Editing an antibody against a HicB family antitoxin

The target is a type II toxin-antitoxin system HicB family antitoxin from Streptomyces: MTIKVSAVVSHESPWWVARCVEAEVSSQGTSEQEALENLKDAVEAYLKAEPILTLDEPPRLEEIEVGS

The starting antibody Fv, with its heavy chain (HC) and light chain (LC) each numbered sequentially, is: VH: EVQLQQSGTVLARPGTSVKMSCKASGYTFTNYRIHWVKQRPGQGLEWIGSILPKNGKTNYKQKFKGKAKLTAVTSASTAYMEVNSLTNEDSAVYYCTRAFLTAFFDYWGQGTLVTVSA VL: DIQMTQTTSSLSASLGDRVTIGCRASQDISDYLNWYQQKPDGAVRLLIYYADELDSGVPSRFSGSGSGTHFSLTISNLEQEDIGTYFCHQSLKKPRTFGSGTKLEIK

Predicted starting complex, target first:
Amino acid sequence: MTIKVSAVVSHESPWWVARCVEAEVSSQGTSEQEALENLKDAVEAYLKAEPILTLDEPPRLEEIEVGS
Amino acid sequence: EVQLQQSGTVLARPGTSVKMSCKASGYTFTNYRIHWVKQRPGQGLEWIGSILPKNGKTNYKQKFKGKAKLTAVTSASTAYMEVNSLTNEDSAVYYCTRAFLTAFFDYWGQGTLVTVSA
Amino acid sequence: DIQMTQTTSSLSASLGDRVTIGCRASQDISDYLNWYQQKPDGAVRLLIYYADELDSGVPSRFSGSGSGTHFSLTISNLEQEDIGTYFCHQSLKKPRTFGSGTKLEIK
């Protein structure tokens, strides 16, 4: 059974960082793809130990405007 | 094999409360949320709320806050729902169901029929 | 709340037919749409999750499609055991909501 989780990817030179929102797990790599692959492994390990996500709804990404 | 065994039919008078059970087997009870769903005769399914047995945390549909109370006893692998101040509107079949993470209900109990009459 | 609409309340078809049951969401739910079958005796089982993923043990004649706001469940080669009521369900946001159901009868 395959599940979907959310990842936020950022370039934090010299690393790419990937963060899973639902499990509060992060990984990094020297490329975006490597960071995401490492995150997949970390989330799978997390779910083996704790098969319950901290969120009970998928997260949403929203853009907000802020003044300066 | 995963099973959710629910308690038997309840005949109740208006104004009383009923507490029904959902006994889980075949999996680690504390690892999955239990959801409750109401179905009035000849009608569709209505979500009531959920409980995470590990810590007892609950979520309710607004109309059921204060009307339904969800609990779990981990040593007995059993979830409970109590419905108070019964009226004819509460006559229904009530299902418990297991949620895989947050996405879908993969196993269902057989349902508990509650009939409220004077 | 997200409303789920199944406009067809009942459907009559013959053995071997291909039937399609529709479901619409009042707002975009991506693919967080699931299908359940309720047998005449009241038993409920999961058929499809994430709009198009077949649950283990469900016959391959069942399939799901759709994304966003429009979804469908298709049953090919209809069999007698397919009699029952089919519900769609959104699992994107609380409160979790179901369609009103489509009752399938064999004529």

Every structure and binding outcome here is a computed prediction, and none is an experimental measurement.

Problem: What do HC L101I and T102Y, neighbors in CDR-H3, do to the starting design?

Solution: Predicted binding is stronger, and this candidate becomes the parent sequence, the base for further edits. The starting antibody has no reliable placement on the target. Now HC Ile101 rests against target Ile3 and Leu53, while HC Tyr102 hydrogen-bonds to target Glu22 and lies along Leu55 through Pro58. Tyrosine offers more reach and surface than threonine, but this comparison cannot separate the two edits.

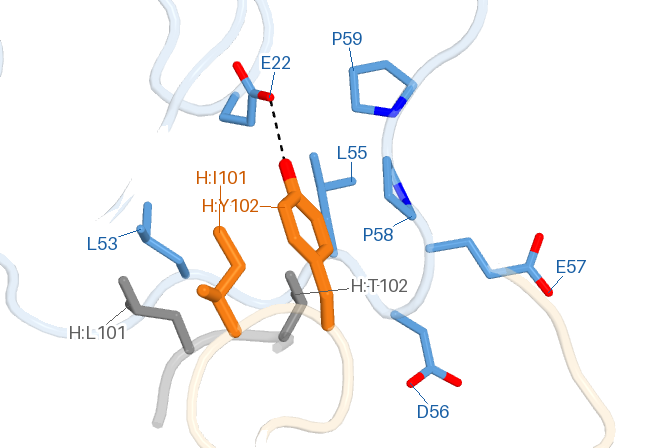
HC L101I and T102Y near target Glu22, Leu53 and Leu55 through Pro59, with old side chains gray, new ones orange and target residues blue. Throughout, dashed lines are the polar contacts of just the one model drawn; some don't hold up in repeat predictions, and the text doesn't count them.

Problem: How does HC F100L, which trades an aromatic ring in CDR-H3 for a branched side chain, compare?

Solution: Predicted affinity is about the same, so the parent sequence stays. HC Phe100 touches target Met1 and Ile3, whereas leucine reaches only Met1. A new hydrogen bond from HC Arg33 to the target's Leu53 backbone may offset the loss.

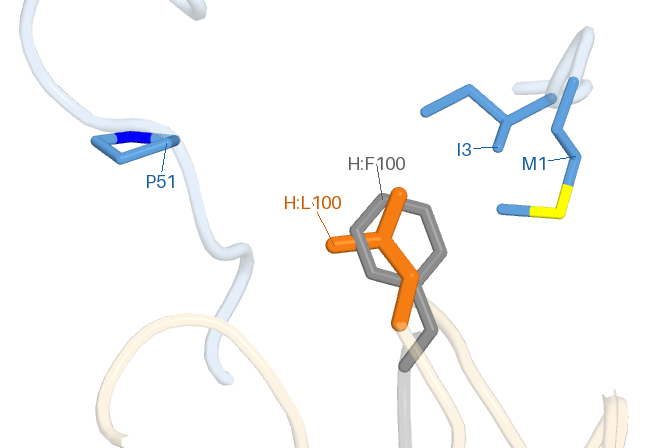
HC F100L beside target Met1, Ile3 and Pro51.

Problem: What happens with HC I101K and Y102G together?

Solution: Predicted affinity falls sharply, and the edits are discarded. The antibody no longer docks convincingly. Lysine puts a charge where isoleucine meets the hydrophobic target residues Ile3 and Leu53, and glycine removes the tyrosine's ring and hydroxyl while making the loop more flexible. Either change could be responsible.

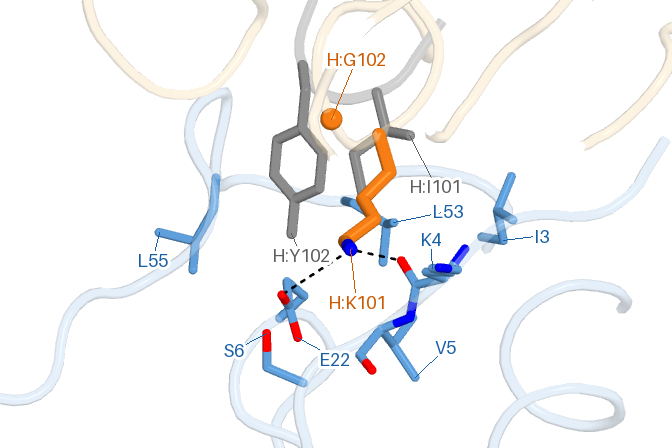
HC I101K and Y102G among target Ile3, Glu22, Leu53 and Leu55.

Problem: What is the effect of an aromatic side chain from HC I101Y?

Solution: The modelled interaction holds steady, and the parent sequence keeps isoleucine. Tyrosine retains target Ile3 and gives up Leu53, but touches Lys4 and hydrogen-bonds to its backbone. This looks like an even exchange.

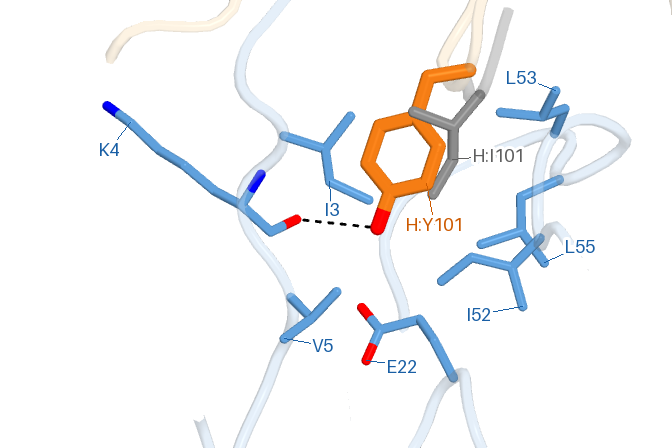
HC I101Y with target Ile3, Lys4 and Leu53.

Problem: How does a candidate with HC H35Y in CDR-H1, plus LC K94T and R96S in CDR-L3, fare?

Solution: Predicted binding is essentially unchanged, and none of the edits is kept. HC residue 35 only grazes target Asp56 in either form. LC Lys94 and Arg96 both surrender salt bridges to that aspartate: Thr94 keeps just a hydrogen bond from its backbone to target Glu57, and Ser96 makes no lasting contact. HC Tyr102 adds packing against target Glu22. The two salt bridges seem dispensable here.

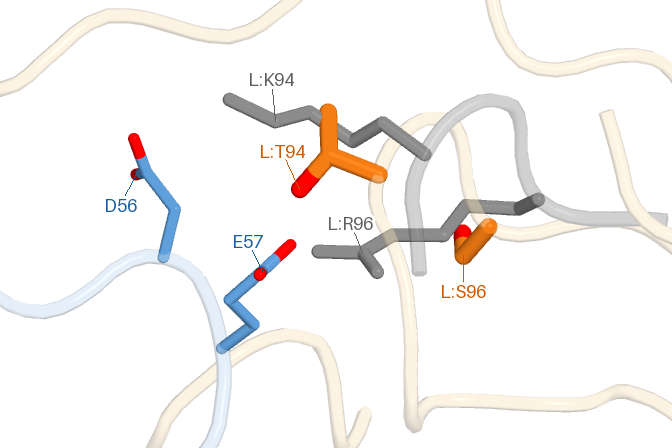
LC K94T and R96S next to target Asp56 and Glu57.

Problem: What follows from combining HC L52F with LC Y50R and S91T?

Solution: The modelled interaction gets weaker, so the parent sequence stands. No dependable binding arrangement emerges. In the parent sequence, HC Leu52 only brushes target Ile52 and Thr54, as LC Ser91 does target Pro58. LC Tyr50 in CDR-L2 does more, lying against target Ile3 and Lys4 and hydrogen-bonding to the Lys4 backbone. An arginine beside that positive lysine is a plausible culprit, though the other edits may contribute.

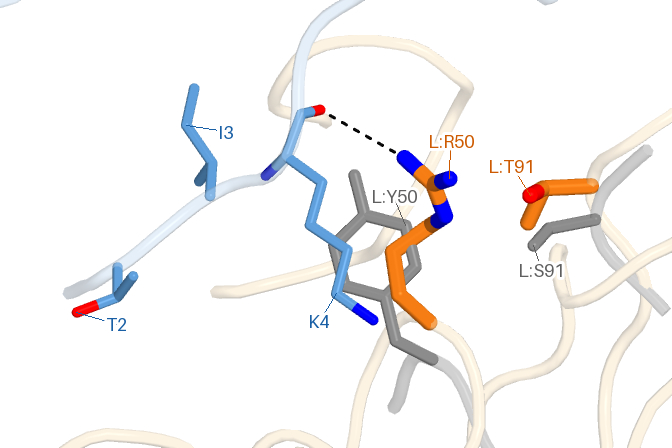
LC Y50R and S91T, shown with target Thr2, Ile3 and Lys4.

Problem: Where do LC Y49F, Y50H and K94R take the design?

Solution: Predicted binding is weaker, and the candidate is set aside. Its position on the target becomes uncertain. LC Tyr49, a framework residue, had touched target Met1 and hydrogen-bonded to the Thr2 backbone, a bond that phenylalanine's side chain cannot make. LC His50 offers target Ile3 and Lys4 a smaller ring, while LC Arg94 preserves the charge that paired with target Asp56. Losing the tyrosines seems the likelier cause.

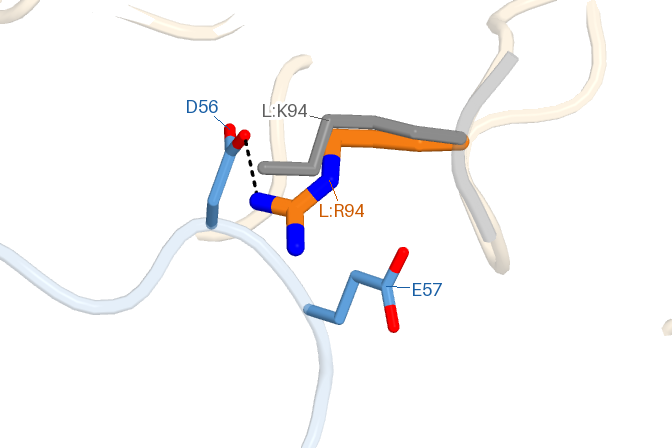
LC K94R near target Asp56 and Glu57.

Problem: What does a positive charge from HC F100R do?

Solution: Predicted affinity hardly moves, and the edit is not adopted. Arginine leaves phenylalanine's partners, target Met1 and Ile3, and merely skims Ile52. The packing at this position apparently contributes little.

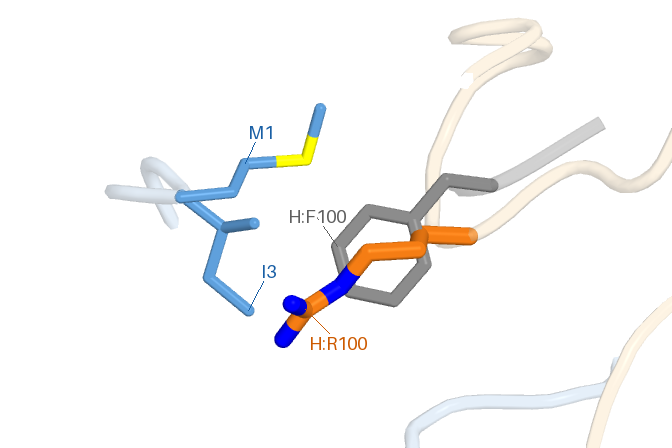
HC F100R alongside target Met1 and Ile3.

Problem: How do LC D31Y in CDR-L1 and Y50N in CDR-L2 affect the prediction?

Solution: The pair is expected to reduce affinity and is dropped. LC Tyr31 still touches target Lys4 but cannot form aspartate's salt bridge. LC Asn50 scarcely reaches that lysine, losing the bond to its backbone and the contact with target Ile3. Added packing of HC Tyr102 on target Glu22 apparently fails to compensate.

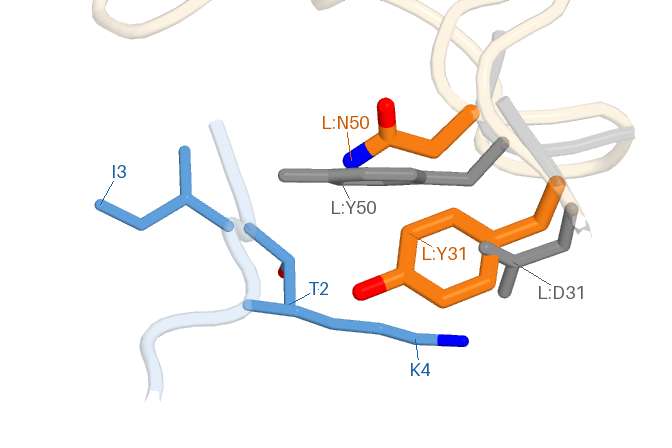
LC D31Y and Y50N around target Thr2, Ile3 and Lys4.

Problem: What comes of HC N31D and R33Y in CDR-H1, together with LC K94Y?

Solution: Predicted binding stays level, leaving the parent sequence in place. HC Asp31 loses asparagine's faint contact with target Pro51 and Ile52. HC Tyr33 hydrogen-bonds to target Asp56, where arginine bonded to the Thr54 backbone. LC Tyr94 lacks the salt bridge but keeps lysine's other contacts, and HC Asp106 replaces HC Phe100 against target Met1. Gains and losses appear to balance.

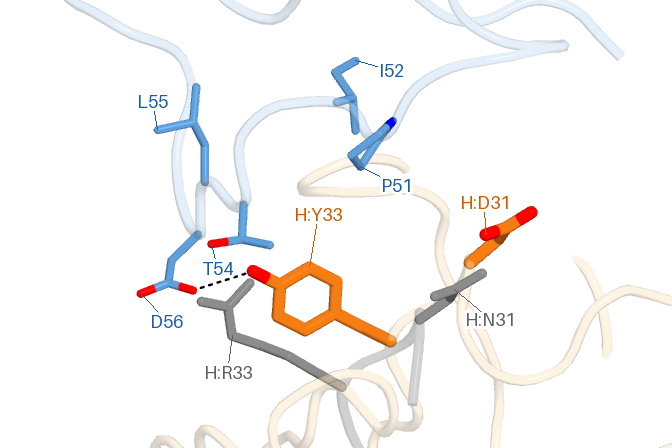
HC N31D and R33Y with target Pro51, Ile52, Thr54 and Asp56.

Problem: What if HC Y102T restores the starting threonine?

Solution: Predicted affinity falls, so tyrosine stays. Without the hydrogen bond to target Glu22 and the ring along Leu55 through Pro58, the antibody has no convincing placement. This isolates HC Tyr102 as important, since HC Ile101 is not enough without it.

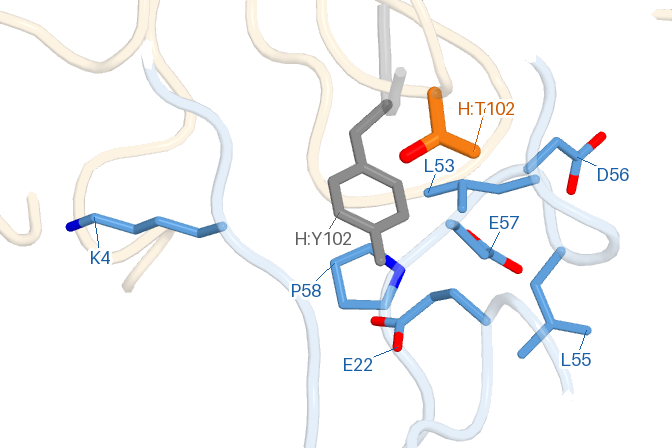
HC Y102T facing target Glu22 and Leu55 through Pro58.

Problem: How does LC K94R behave by itself?

Solution: The modelled interaction is about as strong as before, and the edit is not carried forward. Arginine forms salt bridges with target Asp56 and Glu57, where lysine paired only with Asp56. LC Arg96 also gains one to target Glu57, while HC Tyr102 loses contact with target Leu55. Extra charge pairs bring no evident benefit, and the earlier setback involving K94R now points more firmly to the tyrosine replacements.

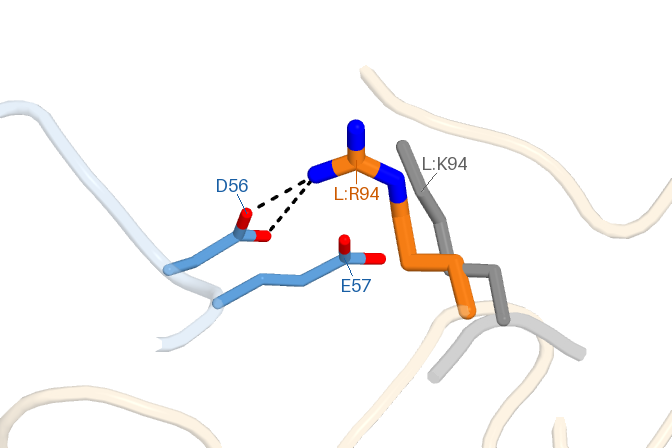
LC K94R beside target Asp56 and Glu57.

Problem: What happens when LC K94Y and R96Q make both positions neutral?

Solution: Little change in affinity is expected, and the parent sequence remains. Both salt bridges to target Asp56 vanish. LC Tyr94 keeps its packing there and its backbone bond to target Glu57, while LC Gln96 has no stable partner. Elsewhere, HC Arg33 bonds to the target's Leu53 backbone and HC Lys54 meets target Ile52, perhaps compensating.

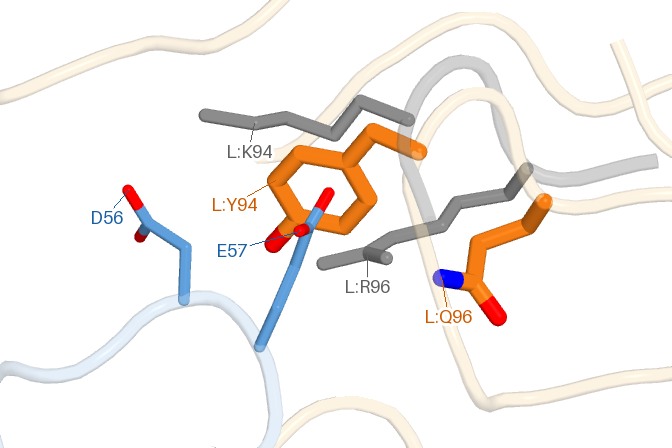
LC K94Y and R96Q by target Asp56 and Glu57.

Problem: What does an aliphatic side chain from LC K94L do?

Solution: Predicted affinity rises, and this candidate becomes the parent sequence. Leucine gives up the salt bridge but still lies against target Asp56 and bonds through its backbone to Glu57. HC Arg33 gains a hydrogen bond to the target's Leu55 backbone, and HC Tyr102 packs against target Glu22. Meanwhile, HC Phe100 and LC Tyr49 lose their packing on target Met1, and LC Arg96 loses its bond to the target's Asp56 backbone.

Leucine's size and shape may let the interface settle differently. The contacts do not fully explain the gain, however, because tyrosine makes the same local ones in candidates that do not improve.

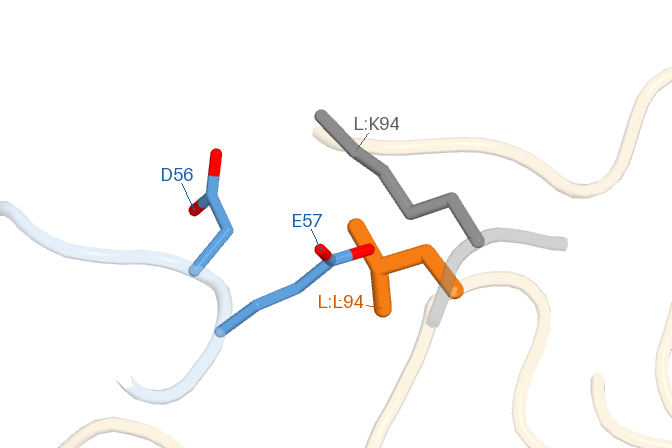
LC K94L against target Asp56 and Glu57.

Problem: How do HC N31A, K54G and F100L, one in each heavy-chain CDR, compare with this parent sequence?

Solution: Together they are expected to enhance affinity, and all three are kept. HC residue 31 shifts from target Pro51 to Glu50, and HC residue 54 swaps a glancing contact with target Glu50 for one with Ile52. HC Leu100 holds target Ile3 but loses Leu47. In addition, HC Thr28 now touches and hydrogen-bonds to target Glu50, and HC Leu52 meets target Thr54. Smaller side chains may allow a closer approach, but no single edit can be credited, and F100L alone makes no clear difference in the earlier parent sequence.

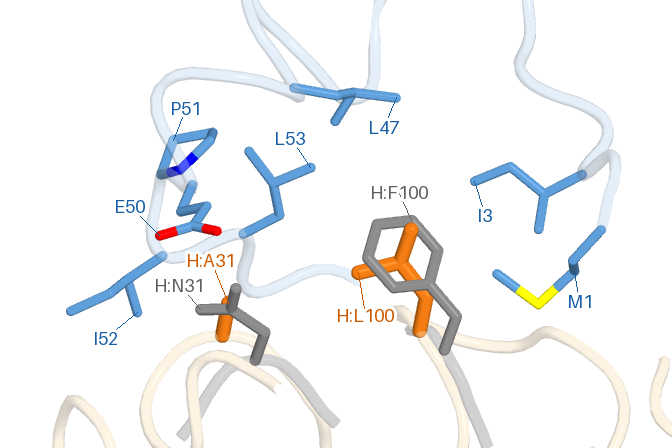
HC N31A and F100L with target Ile3, Leu47, Glu50 and Pro51.

The best design carries HC N31A, K54G, F100L, L101I and T102Y plus LC K94L. Its interface is confidently modelled, and its predicted binding is far stronger than the starting design's. Its sequence is: VH: EVQLQQSGTVLARPGTSVKMSCKASGYTFTAYRIHWVKQRPGQGLEWIGSILPGNGKTNYKQKFKGKAKLTAVTSASTAYMEVNSLTNEDSAVYYCTRALIYAFFDYWGQGTLVTVSA VL: DIQMTQTTSSLSASLGDRVTIGCRASQDISDYLNWYQQKPDGAVRLLIYYADELDSGVPSRFSGSGSGTHFSLTISNLEQEDIGTYFCHQSLKLPRTFGSGTKLEIK

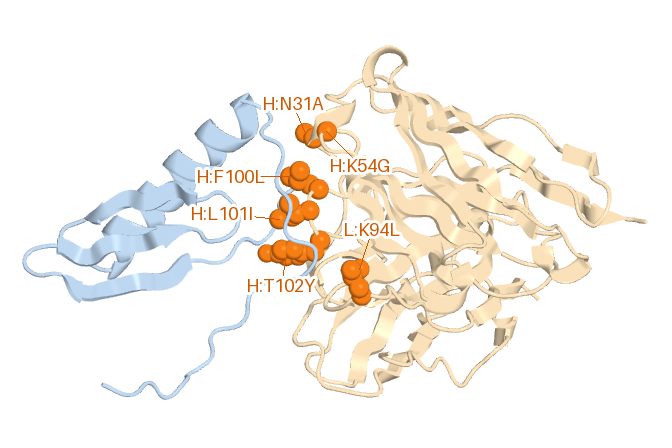
The whole final complex, with the target pale blue, the binder pale orange and side chains that differ from the start as orange spheres.

Against this target, the predictions most clearly favor tyrosine at HC 102, which hydrogen-bonds to target Glu22 and covers Leu55 through Pro58. Beside it, HC 101 suits a bulky uncharged residue against target Ile3, either isoleucine or tyrosine, while HC 100 tolerates varied chemistry. On the light chain, they favor keeping Tyr50 and Asp31 around target Lys4, although these are only tested in combined edits.

Around target Asp56 and Glu57, leucine is preferred at LC 94, and extra light-chain salt bridges bring no predicted gain. In the final model, HC Arg33 and Lys57 supply the charge partners for target Asp56. Small residues at HC 31 and 54, near target Glu50 and Ile52, are favored as a set with HC Leu100. The changes to avoid are shrinking HC Tyr102, especially alongside a lysine at HC 101, and probably replacing LC Tyr50, since every candidate that does so has weaker predicted binding.